Mutating a nanobody against an EthD family reductase

The starting design is a 121-residue nanobody, modelled against one face of an EthD family reductase from Bacillaceae.

Target sequence: MNMATITFCYKTDVPFNEEYYRDKHLAWCNEVLKPLGMQRYEVKKFYQALDGSKPPYQVTTTLYFESSEALQAVLASEASQEGLKDVVNFYEGFPDMFVGEVVYQ

Starting nanobody: QVQLQESGGGLVQPGGSLRLSCAASGRGFTMLAASWFRQAPGKEREFVAVANLESGSTFYADSVQGRFTVSRDDAKNTVYLQMNSLKPEDTAVYYCAILVRLSSGEMDWYWGQGTQVTVSS

Folding the sequences together gives this model.
């Protein structure tokens, strides 16, 4: 059984308020989403591509769920809707979002 | 300020198709994301689909993957759910929800009132 994931990708060169994201958005998501079945999350910052150019994303956040059913239940929840609405407070765009699964570790 | 009108539901035989519409009206907004949910009598609301309306990326519930497709018509501020190969298990009230960015900069979710889809012989 593979864990289900959703990854939020925030594009480079778009204003991103890291303090709000870390201290407010992620704190709230952790408090609300863990009781609803989120196992963990991981935030990556990207500084440059290997060829020295700008990466397409400055930040990605992956949420990990025990199963696809757990992820879909969260997507059906008001909490996920409030989480997406909160983007306005830290990012002047709208993230790319990718659903996936952990197939190799 | 933004109102959603759902349409396109009805009675259809198994194997048939329907296209649900979720039309947004009002002034000064941009649609960012669309979600579809459904609720059958006596059951909890379940996720059906979500679309990032800026990138075009979509994600579907396992139960509808390959049969349902989200699309949009920007000129009409309308999002569609194309439902093919319908099964009796798809019988439910379907709700759309649209995340918009208002001219003020605020973002908020707006919900349609729901439309009944009945799949029966």
């Amino acid at each position: 059984m593979n864990m289900a994931t959703i990854t939020f990708c925030y594009k480079t060169d778009v204003p991103f308020n890291e303090e709000y994201y870390r201290d407010k958005h992620l704190a709230w998501c952790n408090e609300v989403l863990k009781p609803l079945g989120m196992q963990r999350y991981e935030v990556k910052k990207f500084y440059q591509a290997l060829d020295g150019s700008k990466p397409p994303y400055q930040v990605t956040t992956t949420l990990y769920f025990e199963s696809s059913e757990a992820l879909q239940a969260v997507l059906a929840s008001e909490a996920s809707q409030e989480g997406l609405k909160d983007v306005v407070n830290f990012y002047e765009g709208f993230p790319d979002m990718f659903v996936g699964e952990v197939v190799y570790q | 300020q933004v109102q959603l009108q759902e349409s396109g539901g009805g009675l259809v035989q198994p194997g048939g198709s329907l296209r649900l519409s979720c039309a947004a009206s009002g002034r000064g907004f941009t649609m960012l994301a669309a979600s579809w949910f459904r609720q059958a009598p006596g059951k909890e609301r379940e996720f059906v689909a979500v679309a990032n309306l800026e990138s075009g990326s979509t994600f579907y519930a396992d139960s509808v993957q390959g049969r349902f497709t989200v699309s949009r018509d920007d000129a009409k501020n309308t999002v569609y759910l194309q439902m093919n190969s319908l099964k009796p298990e798809d019988t439910a009230v379907y709700y759309c929800a649209i995340l918009v960015r208002l001219s003020s900069g605020e973002m908020d979710w707006y919900w349609g009132q729901g439309t009944q889809v009945t799949v029966s012989s």

Numbering runs sequentially along each chain, without an antibody scheme. Every structure and outcome here is a computed prediction, with no laboratory measurement behind it.

The nanobody's CDR3 lies across a helical stretch of the target, with L99, M107 and W109 together covering target Q81, L84, K85, V88 and the loop residue F94. Binder L32, A33 and N52 also gather around F94. Framework F37 and F47 rest on the target helix around A76, while D62 hydrogen-bonds to target S68 and Q72. In CDR2, F59 spans target L75 and V99. Each trial mutates the best design so far, the parent, and is compared with it.

Trial 1. With N52→R in CDR2, the nanobody is predicted to bind about as strongly as the parent. The asparagine packs on target F94 and hydrogen-bonds to the backbone of P95. Arginine keeps both contacts, adds a bond to the F94 backbone and reaches M97. The cost of ordering a long, flexible side chain may offset these gains. N52 stays.

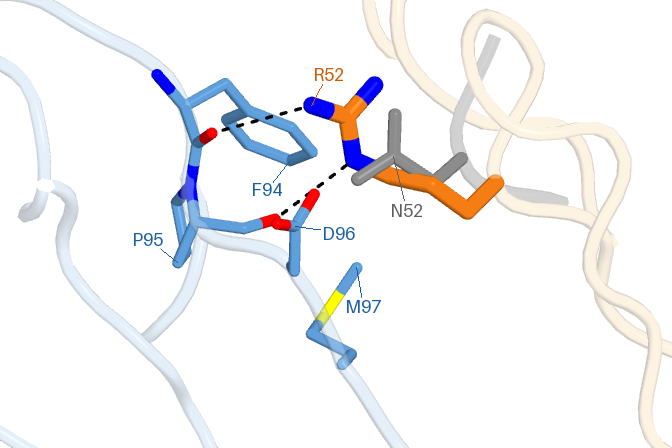
N52→R beside target F94, P95, D96 and M97, with the old side chain gray, the new one orange and the target's residues blue. Dashes in these pictures mark polar contacts in a single prediction; the description keeps to bonds found in a majority of the models.

Trial 2. If D108→N is made in CDR3, predicted binding hardly moves. The salt bridge to target K85 shrinks to a glancing contact. Elsewhere, binder M107 picks up target V87, while N52 loses its hold on F94 and P95, and L99 leaves L84. The charge pair seems dispensable, as solvent-exposed ones often are. The parent is kept.

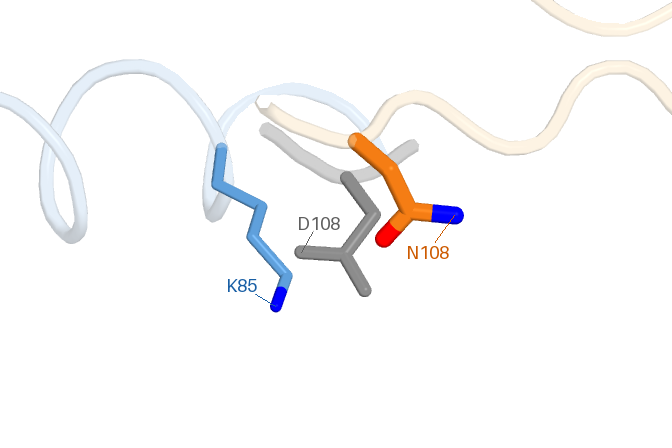
D108→N beside target K85.

Trial 3. In silico, A33→R in CDR1 should lower affinity sharply. The alanine sits directly against target F94, and the variant cannot be placed reliably on the target. Most likely there is no room for a long, charged side chain among the residues crowding that ring. A33 stays.

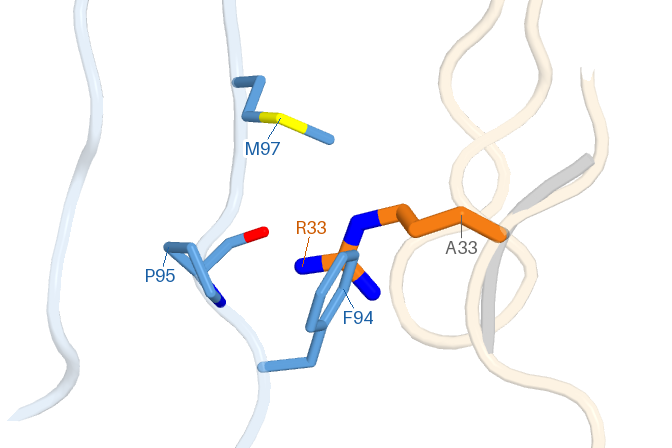
A33→R, laid onto the parent's pose, with target F94, P95 and M97.

Trial 4. The calculations indicate that A97→G, at the base of CDR3, is roughly neutral toward complex formation. The alanine only grazes target Q81, and glycine makes no lasting contact. The methyl group apparently contributes little, and the parent is unchanged.

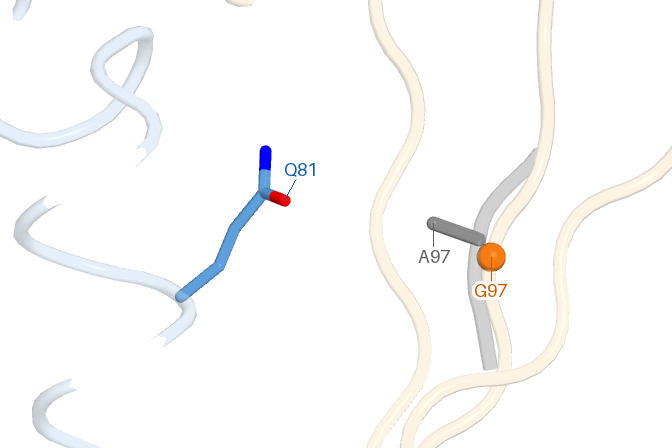
A97→G near target Q81.

Trial 5. The R101→K variant, in CDR3, is expected to bind about as well as the parent. Arginine donates a hydrogen bond to the backbone of target G93, whereas lysine keeps the charge but finds no stable partner. Binder M107 also slips off target F94. Neither loss seems to matter much, and R101 remains.

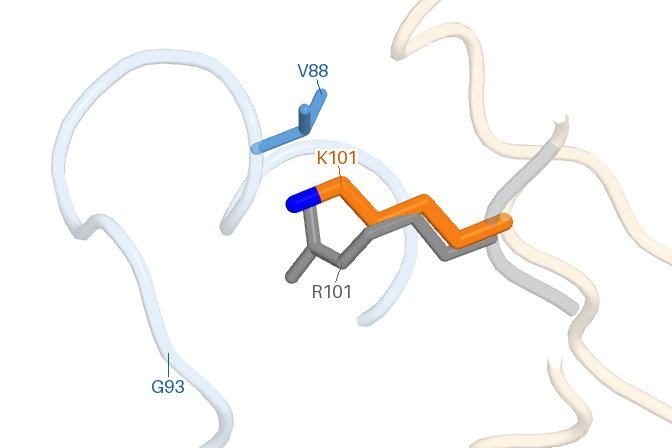
R101→K with target V88 and G93.

Trial 6. If A97→S and L99→K are made together in CDR3, modelled binding is severely compromised. In the parent, A97 brushes target Q81 and L99 packs on L84 and F94; the variant has no dependable docked arrangement. Putting a charge against those two hydrophobic side chains is the likelier problem, although neither mutation is tested alone. Both are dropped.

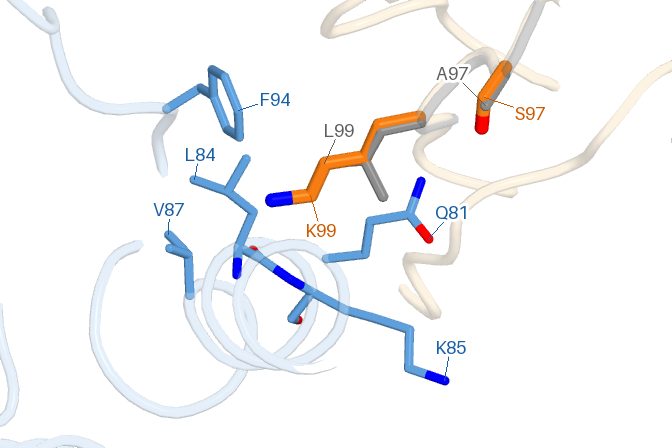
L99→K and A97→S, laid onto the parent's pose, with target Q81, L84, K85, V87 and F94.

Trial 7. In silico, W109→Q in CDR3 should cost a great deal of affinity. The tryptophan lies across target Q81, L84 and K85 and hydrogen-bonds to the Q81 backbone. With glutamine, no convincing complex emerges. An amide can donate a hydrogen bond, but presumably cannot replace the broad indole surface against the helix. W109 stays.

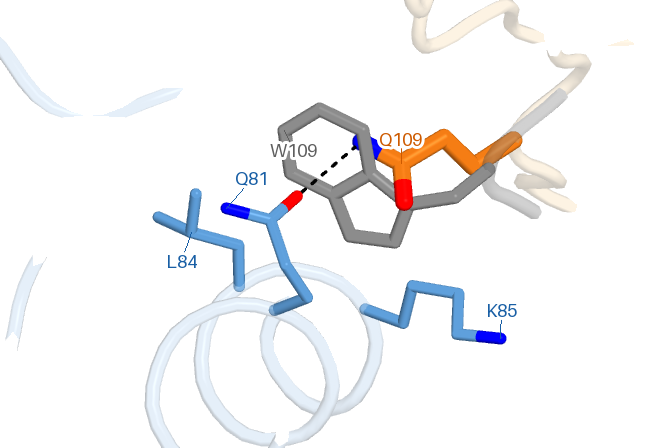
W109→Q with target Q81, L84 and K85.

Trial 8. The calculations indicate that M107→F in CDR3 favors complex formation. Methionine packs on target K85, V88 and F94, and phenylalanine keeps all three while adding V87. The rigid ring plausibly covers this largely nonpolar patch more fully. This variant becomes the parent.

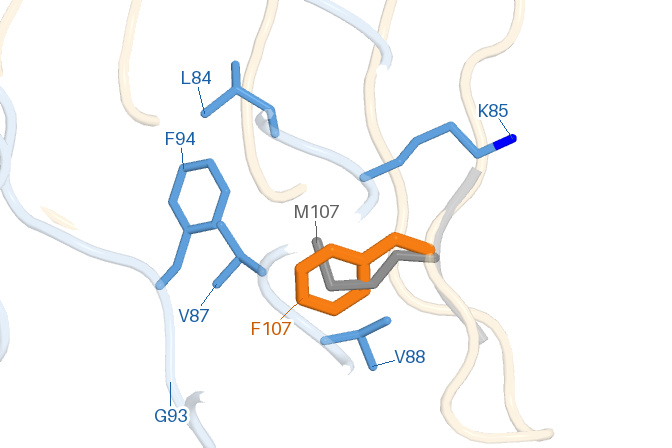
M107→F with target L84, K85, V87, V88, G93 and F94.

Trial 9. Carrying L99→M and D108→Y in CDR3, the nanobody is predicted to bind far less strongly than the parent. The mutations replace the leucine on target L84 and F94 and the aspartate paired with K85, and the model no longer settles on a binding mode. Since D108→N is tolerated, losing the salt bridge is an unlikely full explanation. The altered shape at 99, the bulk of tyrosine, or both could be responsible. Neither is kept.

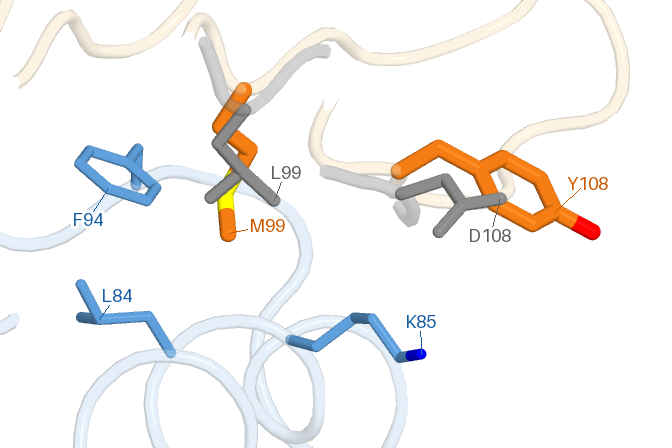
L99→M and D108→Y with target L84, K85 and F94.

Trial 10. If R101→K is made again, now alongside F107, predicted binding is essentially untouched. In this parent the arginine only skims target G93, and lysine again has no persistent contact. Position 101 looks peripheral in both backgrounds, and the arginine stays.

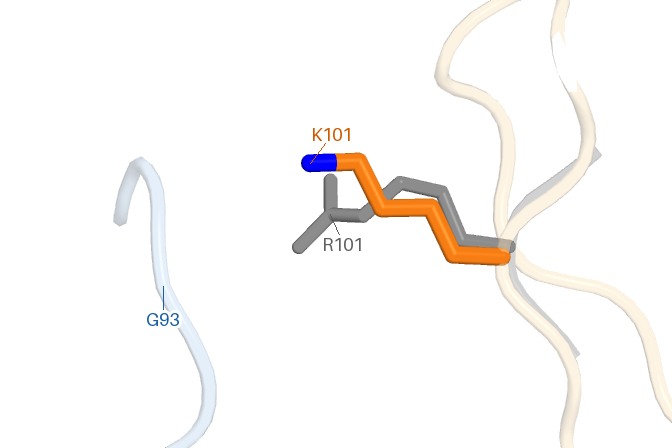
R101→K near target G93.

Trial 11. In silico, E106→D in CDR3 should leave affinity about where it is. Either acid makes only passing contact with target V88, so shortening the side chain has little to disturb. E106 is retained.

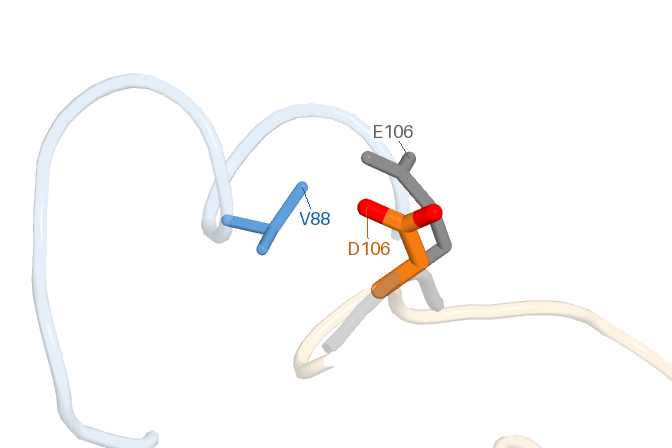
E106→D near target V88.

Trial 12. The calculations find E106→R close to neutral for complex formation. The marginal contact with target V88 gives way to a positive charge near K85. That could be repulsive, but at the edge of the interface water probably screens it. The parent stands.

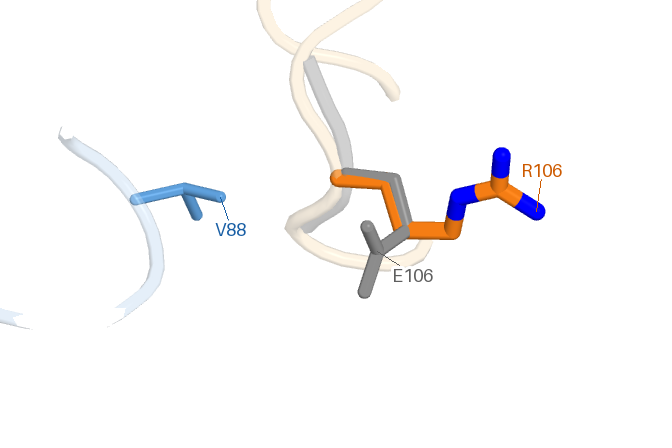
E106→R near target V88.

Trial 13. The W109→F variant is expected to bind less strongly than the parent. Phenylalanine still packs on target Q81, L84 and K85, but has no NH to offer the Q81 backbone. Binder F59 gains target Q72, while A33 and N52 come off F94 and N52 loses its bond to P95. Taken with the larger penalty for glutamine, this suggests that an aromatic face does much of the work, with the indole's size and hydrogen bond adding to it. W109 stays.

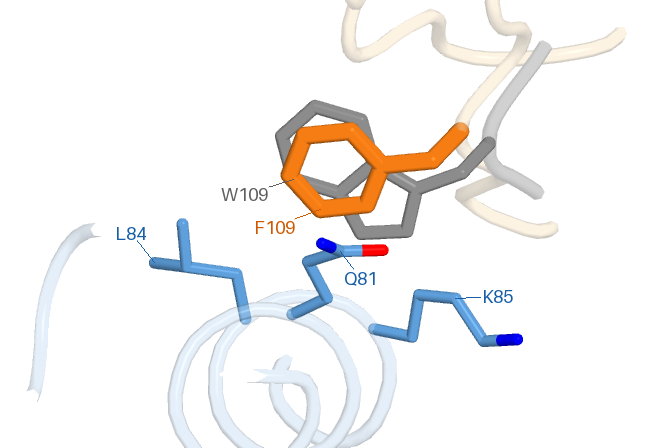
W109→F with target Q81, L84 and K85.

Trial 14. If F59→L is made in CDR2, predicted binding improves. Phenylalanine bridges target L75 and V99; leucine gives up L75 and settles on I6, M97 and V99. Binder V50 now meets target M97, F37 reaches Q81, and N52 bonds to the F94 backbone. In exchange, binder L32 leaves F94, F47 leaves Q72, and D62 loses a hydrogen bond to Q72. The smaller side chain seems to let CDR2 seat closer to the target strand. L59 joins F107 in the new parent.

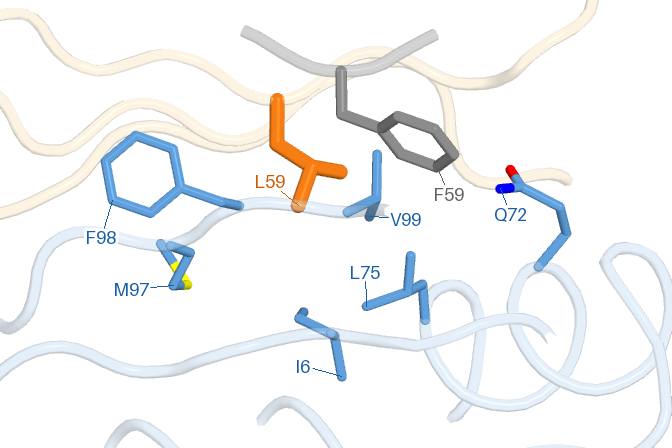
F59→L with target I6, Q72, L75, M97, F98 and V99.

Trial 15. In silico, L59→P in CDR2 together with F107→T in CDR3 should raise affinity. Proline keeps target M97 and V99 but lets go of I6. Threonine keeps only V88, where the ring also covered K85 and V87. Meanwhile, binder S57 gains a hydrogen bond to the backbone of target M97, and D62 bonds to Q72 through both side chain and backbone. Better seating of CDR2 may outweigh the lost packing, but the two mutations cannot be credited separately. Both are carried forward.

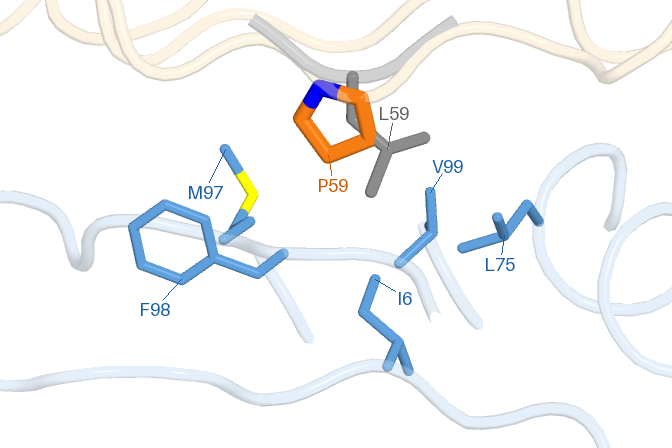
L59→P with target I6, L75, M97, F98 and V99.

Trial 16. The calculations indicate that S35→H in CDR1 makes little difference to complex formation. In this parent the serine hydrogen-bonds to target Q81, and histidine bonds to the backbone of L75 instead. Trading one polar contact for another apparently comes out even, so S35 stays.

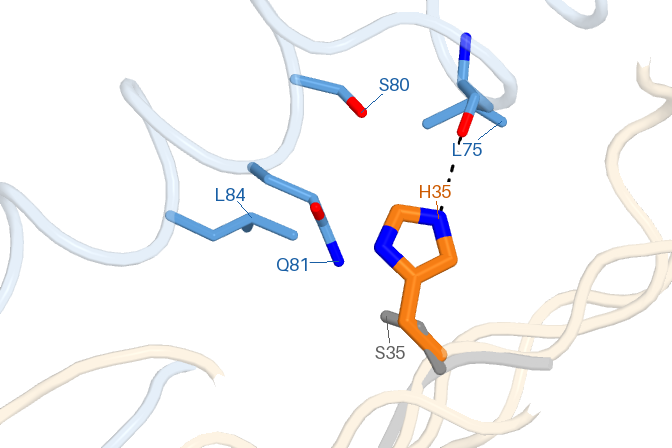
S35→H with target L75, S80, Q81 and L84.

The best design overall comes from trial 15 and differs from the start only by F59→P and M107→T. Its interface is modelled with confidence, and it is predicted to bind far better than the starting nanobody.

Final nanobody: QVQLQESGGGLVQPGGSLRLSCAASGRGFTMLAASWFRQAPGKEREFVAVANLESGSTPYADSVQGRFTVSRDDAKNTVYLQMNSLKPEDTAVYYCAILVRLSSGETDWYWGQGTQVTVSS

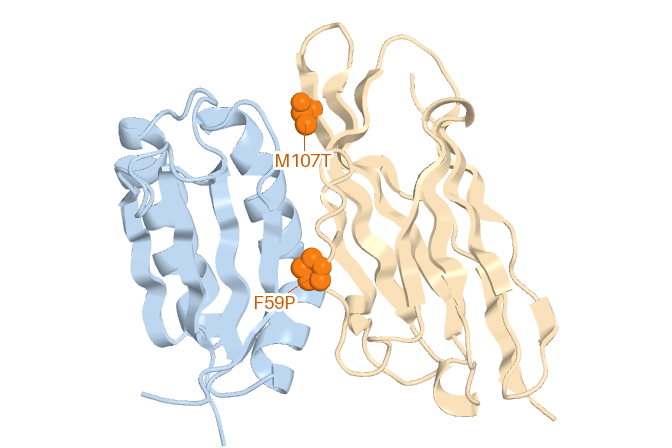
The final complex, with the target pale blue, the binder pale orange and the side chains that differ from the start as orange spheres.

For this target, the predictions favor close packing on F94 and the Q81–K85 helical face. Binder W109 is the clearest requirement, supplying a broad ring and a hydrogen-bond donor. A small residue at binder position 33 suits F94. Leucine is the safest choice at 99, though it is only ever changed in pairs.

Along the target's M97–V99 strand, the predictions favor a compact nonpolar residue at binder position 59. In the final model, binder V50 packs on target M97, while N52, S55 and S57 hydrogen-bond along F94 to M97. Binder F37, F47 and D62 hold the helix from S68 to A76, although they are never varied. Position 107 touches target V88 whichever residue it carries: phenylalanine is preferred to methionine, and threonine serves alongside P59.

The substitutions tried at binder 35, 52, 101 and 106, along with A97→G and D108→N, leave predicted binding much the same. What the predictions argue against is shrinking W109, pushing a long, charged side chain against target F94, or combining methionine at 99 with tyrosine at 108.